An acidic surface with exposed hydrophobic patches poses a double problem: a binder has to cover the nonpolar side chains while accommodating the carboxylates around them. This site, on a bacterial DUF6881 domain-containing protein, spreads that mixture over strands, a helix and long loops.

Target sequence: MRYLKTHWHHDHPDEPVLIYSEIDADRAETRKVEVYRDGRHDWADERESTGSTFLAEVDMPDDEEFAAIAADPEFSPEWIERAEFEQAWAKARER

Starting minibinder, 87 residues: SSPTFERLSPKQKEIVKSLRRRAFELAGKVFSTRGKAQKKAIKQLKELVEELLRAKKKYKEADMQIELAKLTLLFALLGTRPDANNQ

In silico complex, binder last:
């Protein structure tokens, strides 16, 4: 498992600004937390979800693609440790 | 918009804009509908993913590959939800 934190820089009022992803060896997303501009945390796993949050239907970008994405100002992806993902996950599940 | 997007040809710009717009529309339908309508929107979003993958194979220019990689992440962030009401 790898854990991704993506900051999405946009002006949409109803889209998340921070996304945490748990990603398996086949680059499939298996858990997700979405954080909105008002601080709302929504979550999804393979069985259920909250709010407007969905697991990815596309395989996550590979390492070469992430390098290209990181050079662009719209997205700031960062590989994180499991502990940081689990903190966001726990916070999203509390409500 | 990004400098990479601005350097695309008019045709490439239209492809990227169309994929982006349709992804938002379909993800919105997945969120806002239930049952048969939601299943249809999920299917259409999966078909749109296949269209993105074909574009990544067809267009090898560096700027276009960057924009298609950004779309791949966007599609992943938007995702699709299984129909919760089918449970």
């Amino acid at each position: 498992m790898r854990y991704l934190k993506t900051h999405w820089h946009h002006d949409h009022p109803d889209e998340p600004v921070l996304i945490y992803s748990e990603i398996d060896a086949d680059r499939a997303e298996t858990r997700k937390v979405e954080v909105y501009r008002d601080g709302r945390h929504d979550w999804a796993d393979e069985r259920e979800s909250t709010g407007s949050t969905f697991l990815a239907e596309v395989d996550m970008p590979d390492d070469e693609e992430f390098a290209a994405i990181a050079a662009d100002p719209e997205f700031s992806p960062e590989w994180i440790e499991r502990a940081e993902f689990e903190q966001a996950w726990a916070k999203a599940r509390e409500r | 918009s990004s400098p990479t997007f601005e350097r695309l040809s008019p045709k490439q710009k239209e492809i990227v804009k169309s994929l982006r717009r349709r992804a938002f529309e379909l993800a919105g339908k997945v969120f806002s509908t239930r049952g048969k309508a939601q299943k249809k929107a999920i299917k259409q979003l999966k078909e749109l993913v296949e269209e993105l993958l074909r574009a990544k194979k067809k267009y090898k220019e560096a700027d276009m590959q960057i924009e298609l990689a950004k779309l791949t992440l966007l599609f992943a962030l938007l995702g699709t939800r299984p129909d919760a009401n089918n449970q």

At the start, binder helix 4 laid L73, L74 and L77 against a hydrophobic patch that included target W8, I19, F66 and F75. Helices 2 and 3 and the C-terminal loop supplied further contacts. Each mutant was compared with the parent, meaning the best design up to that point. However plausible they seem, all structures and binding effects here were computed, not measured.

## Mutant 1: K70W

K70W scored far below the parent. On binder helix 4, K70 had formed salt bridges with target D72 and E74. The mutant could not be placed reliably on the target, so the lost charge pairing was only an inferred cause.

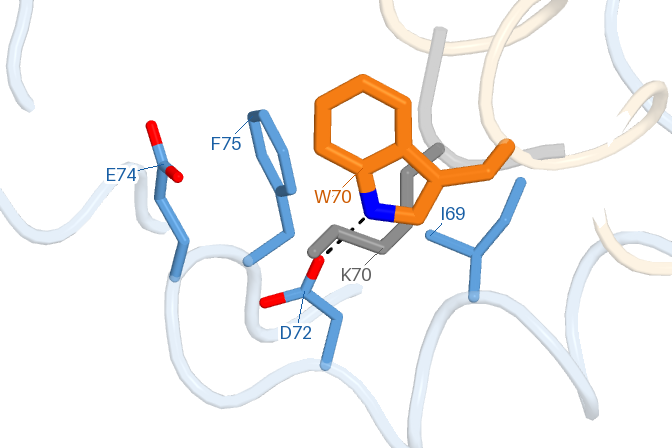
K70W near target I69, D72, E74 and F75, with the old side chain gray, the new one orange and target residues blue. Throughout, dashed lines are the polar contacts of just the one model drawn; the text goes by what most predictions agree on, which may be fewer bonds.

## Mutant 2: F31K

With F31K, predicted affinity rose, and this mutant became the parent. The helix 2 phenylalanine had rested against target G51, S52 and F54. Lysine kept the S52 and F54 contacts, while binder R81 gained packing and a backbone hydrogen bond with target L55. A flexible, positive side chain may have suited this loop of an acidic target better than a ring.

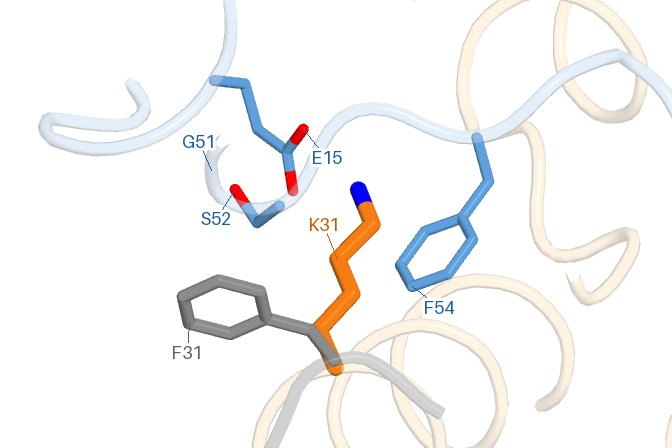
F31K beside target E15, G51, S52 and F54.

## Mutant 3: K56F+A84Y

K56F+A84Y was expected to reduce affinity greatly. On helix 3, phenylalanine gave up the salt bridge from K56 to target E65. In the binder's loop, Y84 reached target S49 and F54, where alanine had only grazed E46 and R47, but binder R81 lost its hold on target L55. Either substitution could have been responsible.

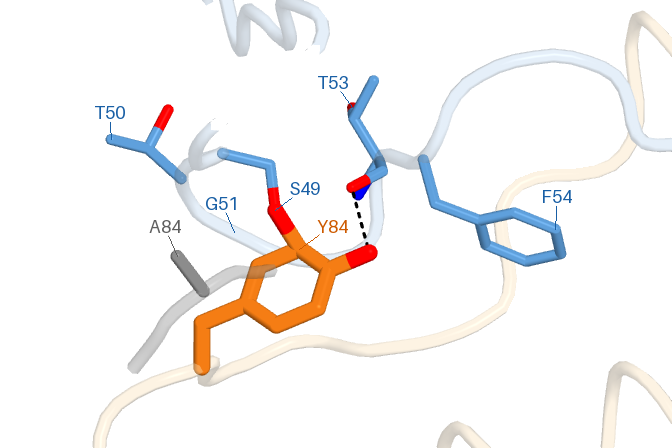
A84Y near target S49, T53 and F54, with the old binder laid onto the new pose.

## Mutant 4: F24Y+L78H

Predicted affinity fell steeply with F24Y+L78H. Binder F24, on helix 2, had lain against target W8 and H12, whereas tyrosine only brushed E15. On helix 4, position 78 also left target W8, with histidine hydrogen-bonding to K32 and the F54–A56 backbone. The binder shifted, and the new polar contacts apparently could not make up for uncovering the tryptophan.

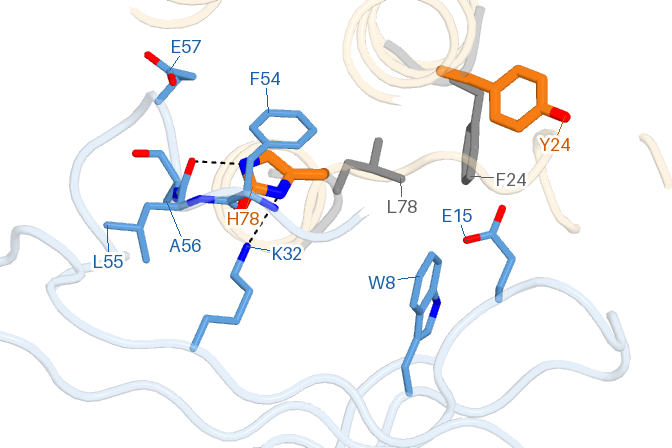
F24Y+L78H with target W8, E15, K32 and F54–E57.

## Mutant 5: K56N+T72L

K56N+T72L sharply decreased predicted affinity. Asparagine could not keep the salt bridge to target E65, and position 72, on helix 4, moved from target P61 to V58. Hydrogen bonds from the binder's backbone to target K32 and L55 also disappeared. This again suggested a role for binder K56, although it was never substituted alone.

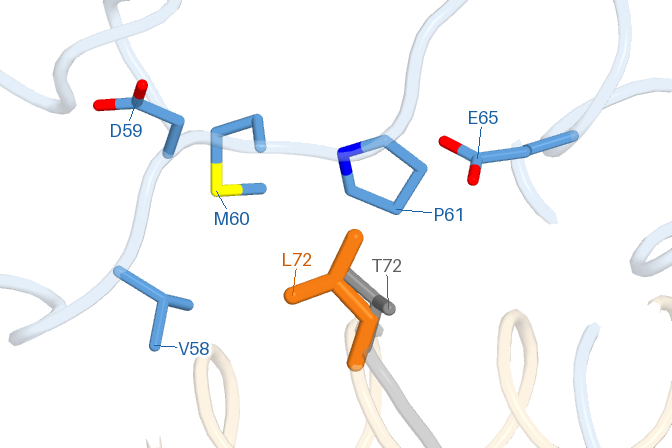
T72L near target V58, M60 and P61.

## Mutant 6: A76W

The A76W mutant scored far below the parent. On helix 4, alanine had touched target M60 and hydrogen-bonded through its backbone to K32. Tryptophan kept both and reached further target residues, including S21, I23 and V58, while binder L73 lost target F66. Its bulk may have disturbed neighboring packing, but the contacts did not explain so large a drop.

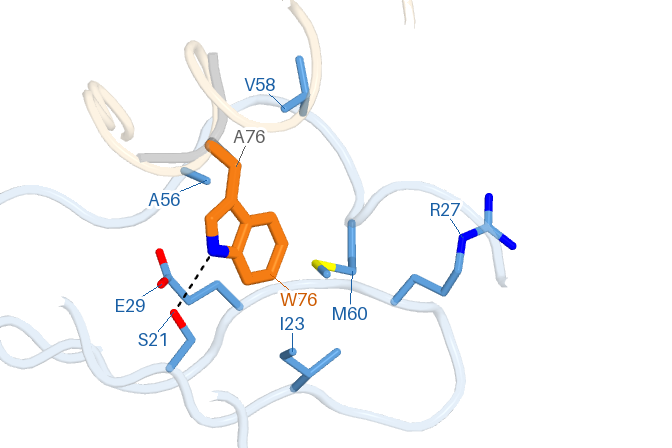
A76W among target S21, I23, E29, V58 and M60.

## Mutant 7: A69H

A69H brought a large fall in predicted affinity. This helix 4 alanine had fitted against target E65 and I69. Histidine hydrogen-bonded to E65 but left I69, and binder T72 lost target P61. The space against the target helix was probably too tight for a ring.

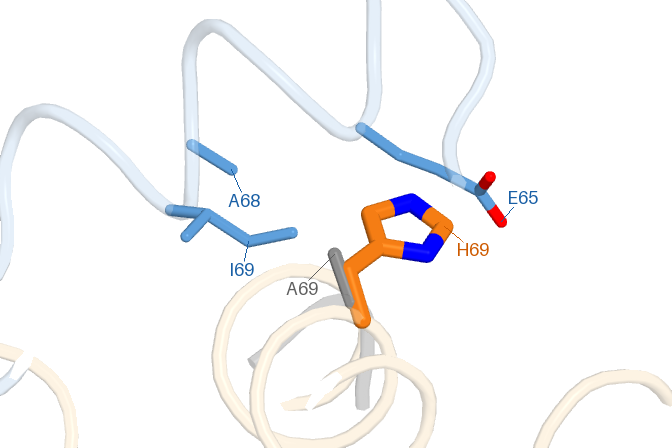
A69H facing target E65, A68 and I69.

## Mutant 8: D83N

D83N was expected to enhance affinity and was carried forward. In the binder's loop, aspartate had contacted target E48 and hydrogen-bonded to S49. Asparagine kept these, adding contact with target R47 and a hydrogen bond to the E48 backbone. The amide likely helped by offering a donor and removing a negative charge beside an acidic loop.

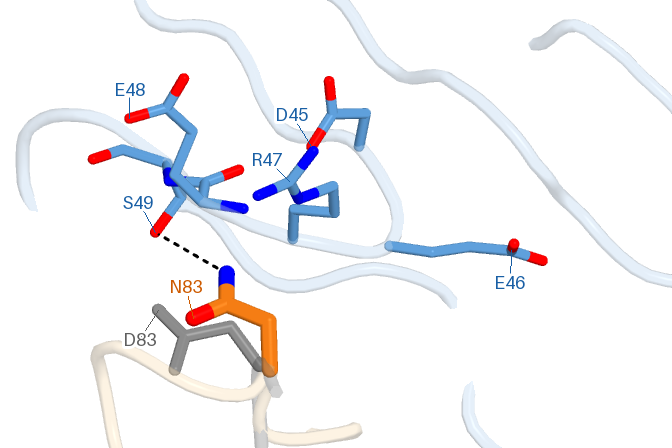
D83N alongside target residues D45 through S49.

## Mutant 9: K46M

K46M left predicted affinity essentially unchanged, so the parent was retained. On helix 3, lysine and methionine both leaned on target E57, suggesting that this contact did not depend on charge.

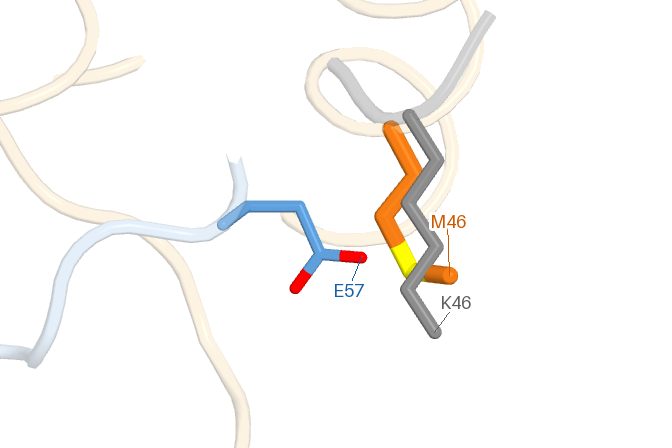
K46M next to target E57.

## Mutant 10: K70I

Predicted affinity decreased greatly with K70I. The parent's lysine had paired with target D72, but isoleucine found no lasting partner. The binder shifted, and its L77 lost target W8. As with tryptophan here, a hydrophobic side chain seemed unable to replace the salt bridge.

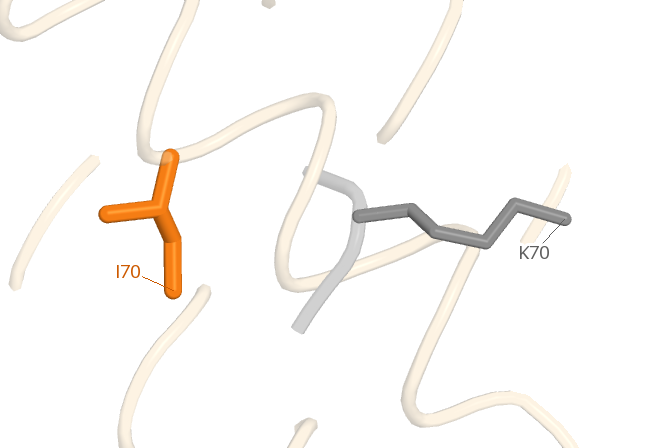
K70I, with the old binder laid onto the new pose and no target residue near enough to draw.

## Mutant 11: A76L+R81W

A76L+R81W scored below the parent. Leucine added target V58 to the alanine's contacts. In the binder's loop, R81 had hydrogen-bonded to the backbones of target E29 and L55, whereas tryptophan lay against K32, A44 and S52. The binder moved, and its V30 lost target F54. The effects of the two larger side chains could not be separated.

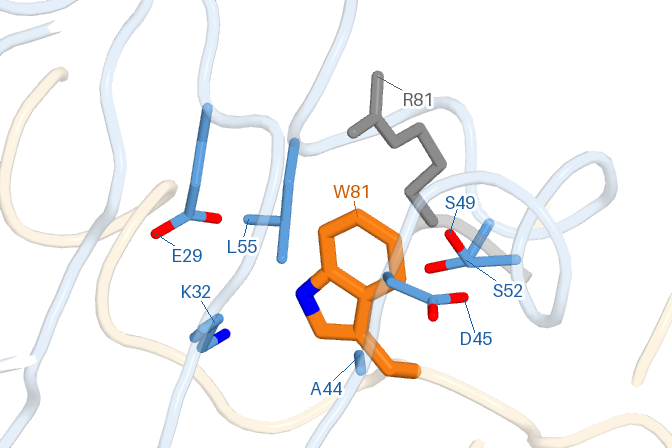
R81W near target E29, K32, A44, S52 and L55, with the old binder laid onto the new pose.

## Mutant 12: S1N+A84E

S1N+A84E scored about level with the parent and was not kept. Binder position 1 had no stable target contact in either form, and glutamate at 84, like alanine, only skimmed target E46 and R47. Neither substitution appeared to engage the site.

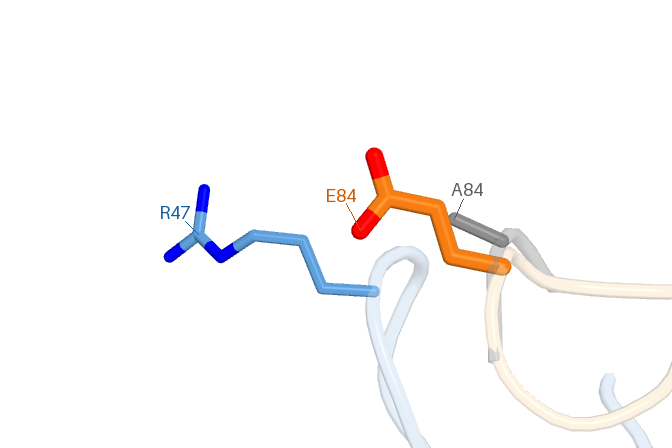
A84E near target R47.

## Mutant 13: G79F+R81M

For G79F+R81M, predicted affinity fell sharply. In the binder's loop, phenylalanine made only glancing contact, as glycine had. Methionine touched target S52 and L55 but lacked the parent's hydrogen bonds to the E29 and L55 backbones. The binder shifted, perhaps because its loop could no longer adopt the same shape.

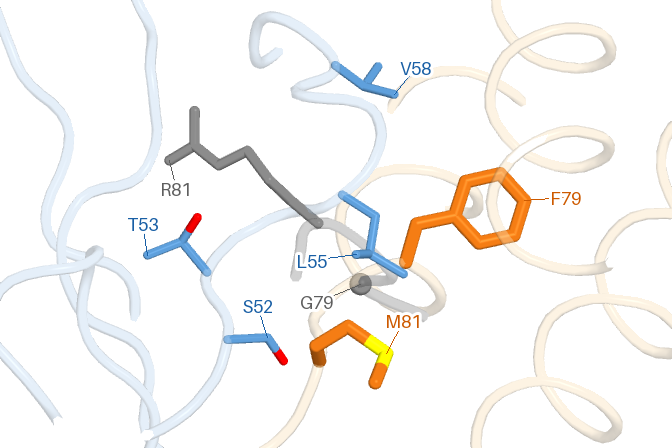
G79F+R81M near target S52, T53, L55 and V58, with the old binder laid onto the new pose.

## Mutant 14: G79R

G79R alone was expected to reduce affinity severely. Unlike glycine, R79 formed hydrogen bonds with target E29 and K32, yet neighboring binder T80 lost its backbone pairing with target L55. Glycine's small size or backbone freedom probably let the loop lie correctly, which would also fit the result with phenylalanine.

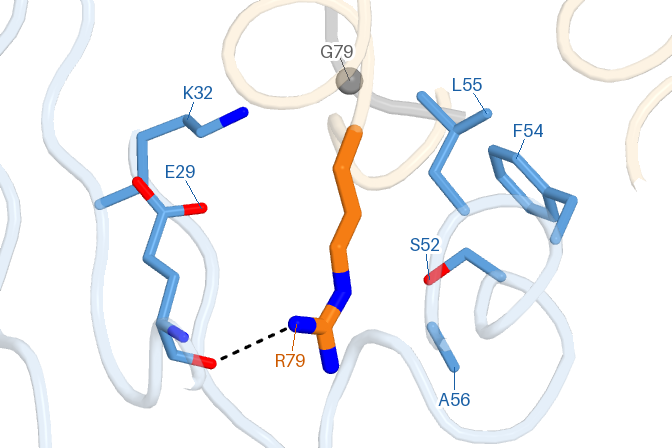
G79R among target E29, K32, F54 and L55.

## Mutant 15: I42F+L45W

I42F+L45W increased predicted affinity, and both substitutions entered the parent. Neither helix 3 position had touched the target consistently, but both new rings settled against target E57, which binder K46 no longer contacted. Binder N83 gained a hydrogen bond to the target D45 backbone, while binder K31 lost target S52 and a salt bridge to E15. Broader coverage of E57 may have outweighed these losses, though neither ring was tested alone.

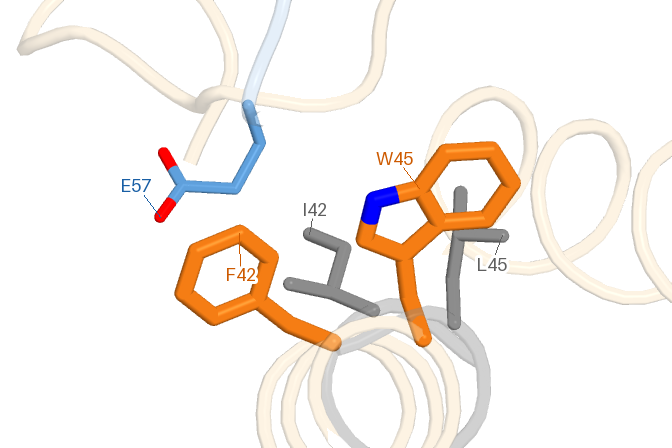
I42F+L45W beside target E57.

## Mutant 16: F42A+R81M

Predicted affinity decreased with F42A+R81M. Alanine no longer reached target E57. Methionine preserved the backbone pairing with target L55 but lost arginine's salt bridge to E46 and hydrogen bond to the E29 backbone. Binder N83 also lost its bonds to the target D45 and E48 backbones. Both substitutions may have contributed.

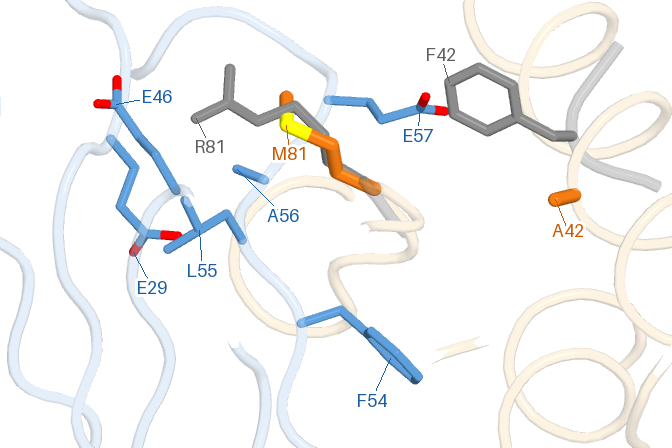
F42A+R81M with target E29, E46, L55 and E57.

## Mutant 17: S2N+L73F

S2N+L73F scored below the parent. Binder position 2 remained at the fringe of target D72. On helix 4, L73 had nestled among target P61, F66, I69 and F75; phenylalanine gained L4 and T6 but lost F66. Binder A69, T72 and L74 also lost packing, suggesting that the ring unsettled the helix, although its effect was not isolated.

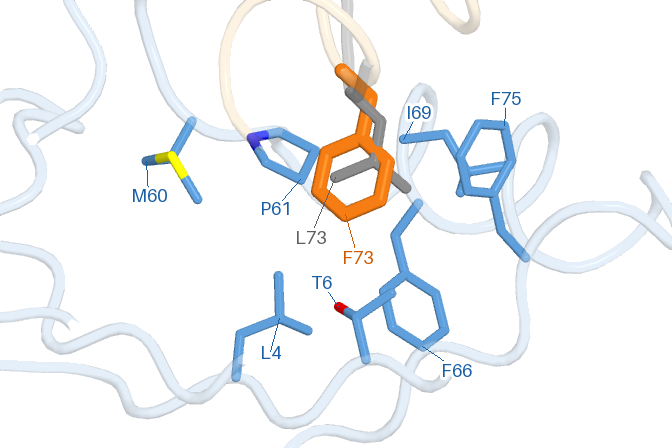
L73F among target L4, T6, P61, F66, I69 and F75.

## Final design and site preferences

The best design carried F31K+I42F+L45W+D83N. Its predicted affinity was far above that of the start, and its interface was modelled with confidence.

Final sequence: SSPTFERLSPKQKEIVKSLRRRAFELAGKVKSTRGKAQKKAFKQWKELVEELLRAKKKYKEADMQIELAKLTLLFALLGTRPNANNQ

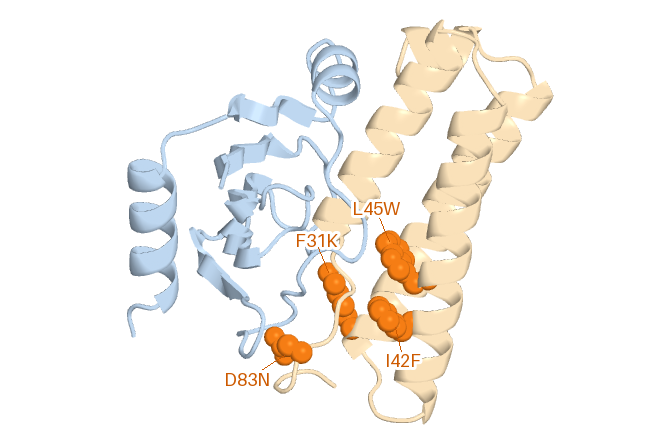
The final complex, with the target pale blue, the binder pale orange and side chains that differ from the start as orange spheres.

The predictions favored a closely fitted hydrophobic center: binder L73, L74, L77 and L78, together with F24, over the patch around target W8, F66 and F75, with small alanines at binder positions 69 and 76. At the acidic rim they favored binder K70 opposite target D72 and, on less direct evidence, binder K56 opposite target E65. Lysine was preferred to phenylalanine at binder position 31, and an aromatic pair at 42 and 45 covered target E57.

In the binder's loop, the predictions favored glycine at 79, backbone pairing from T80 and R81 to target L55, arginine's reach toward target E29 and E46, and a neutral amide at 83. They argued against removing the rim salt bridges, uncovering target W8, or adding bulk at binder positions 69, 76 and 79, even when the larger side chain made new contacts of its own.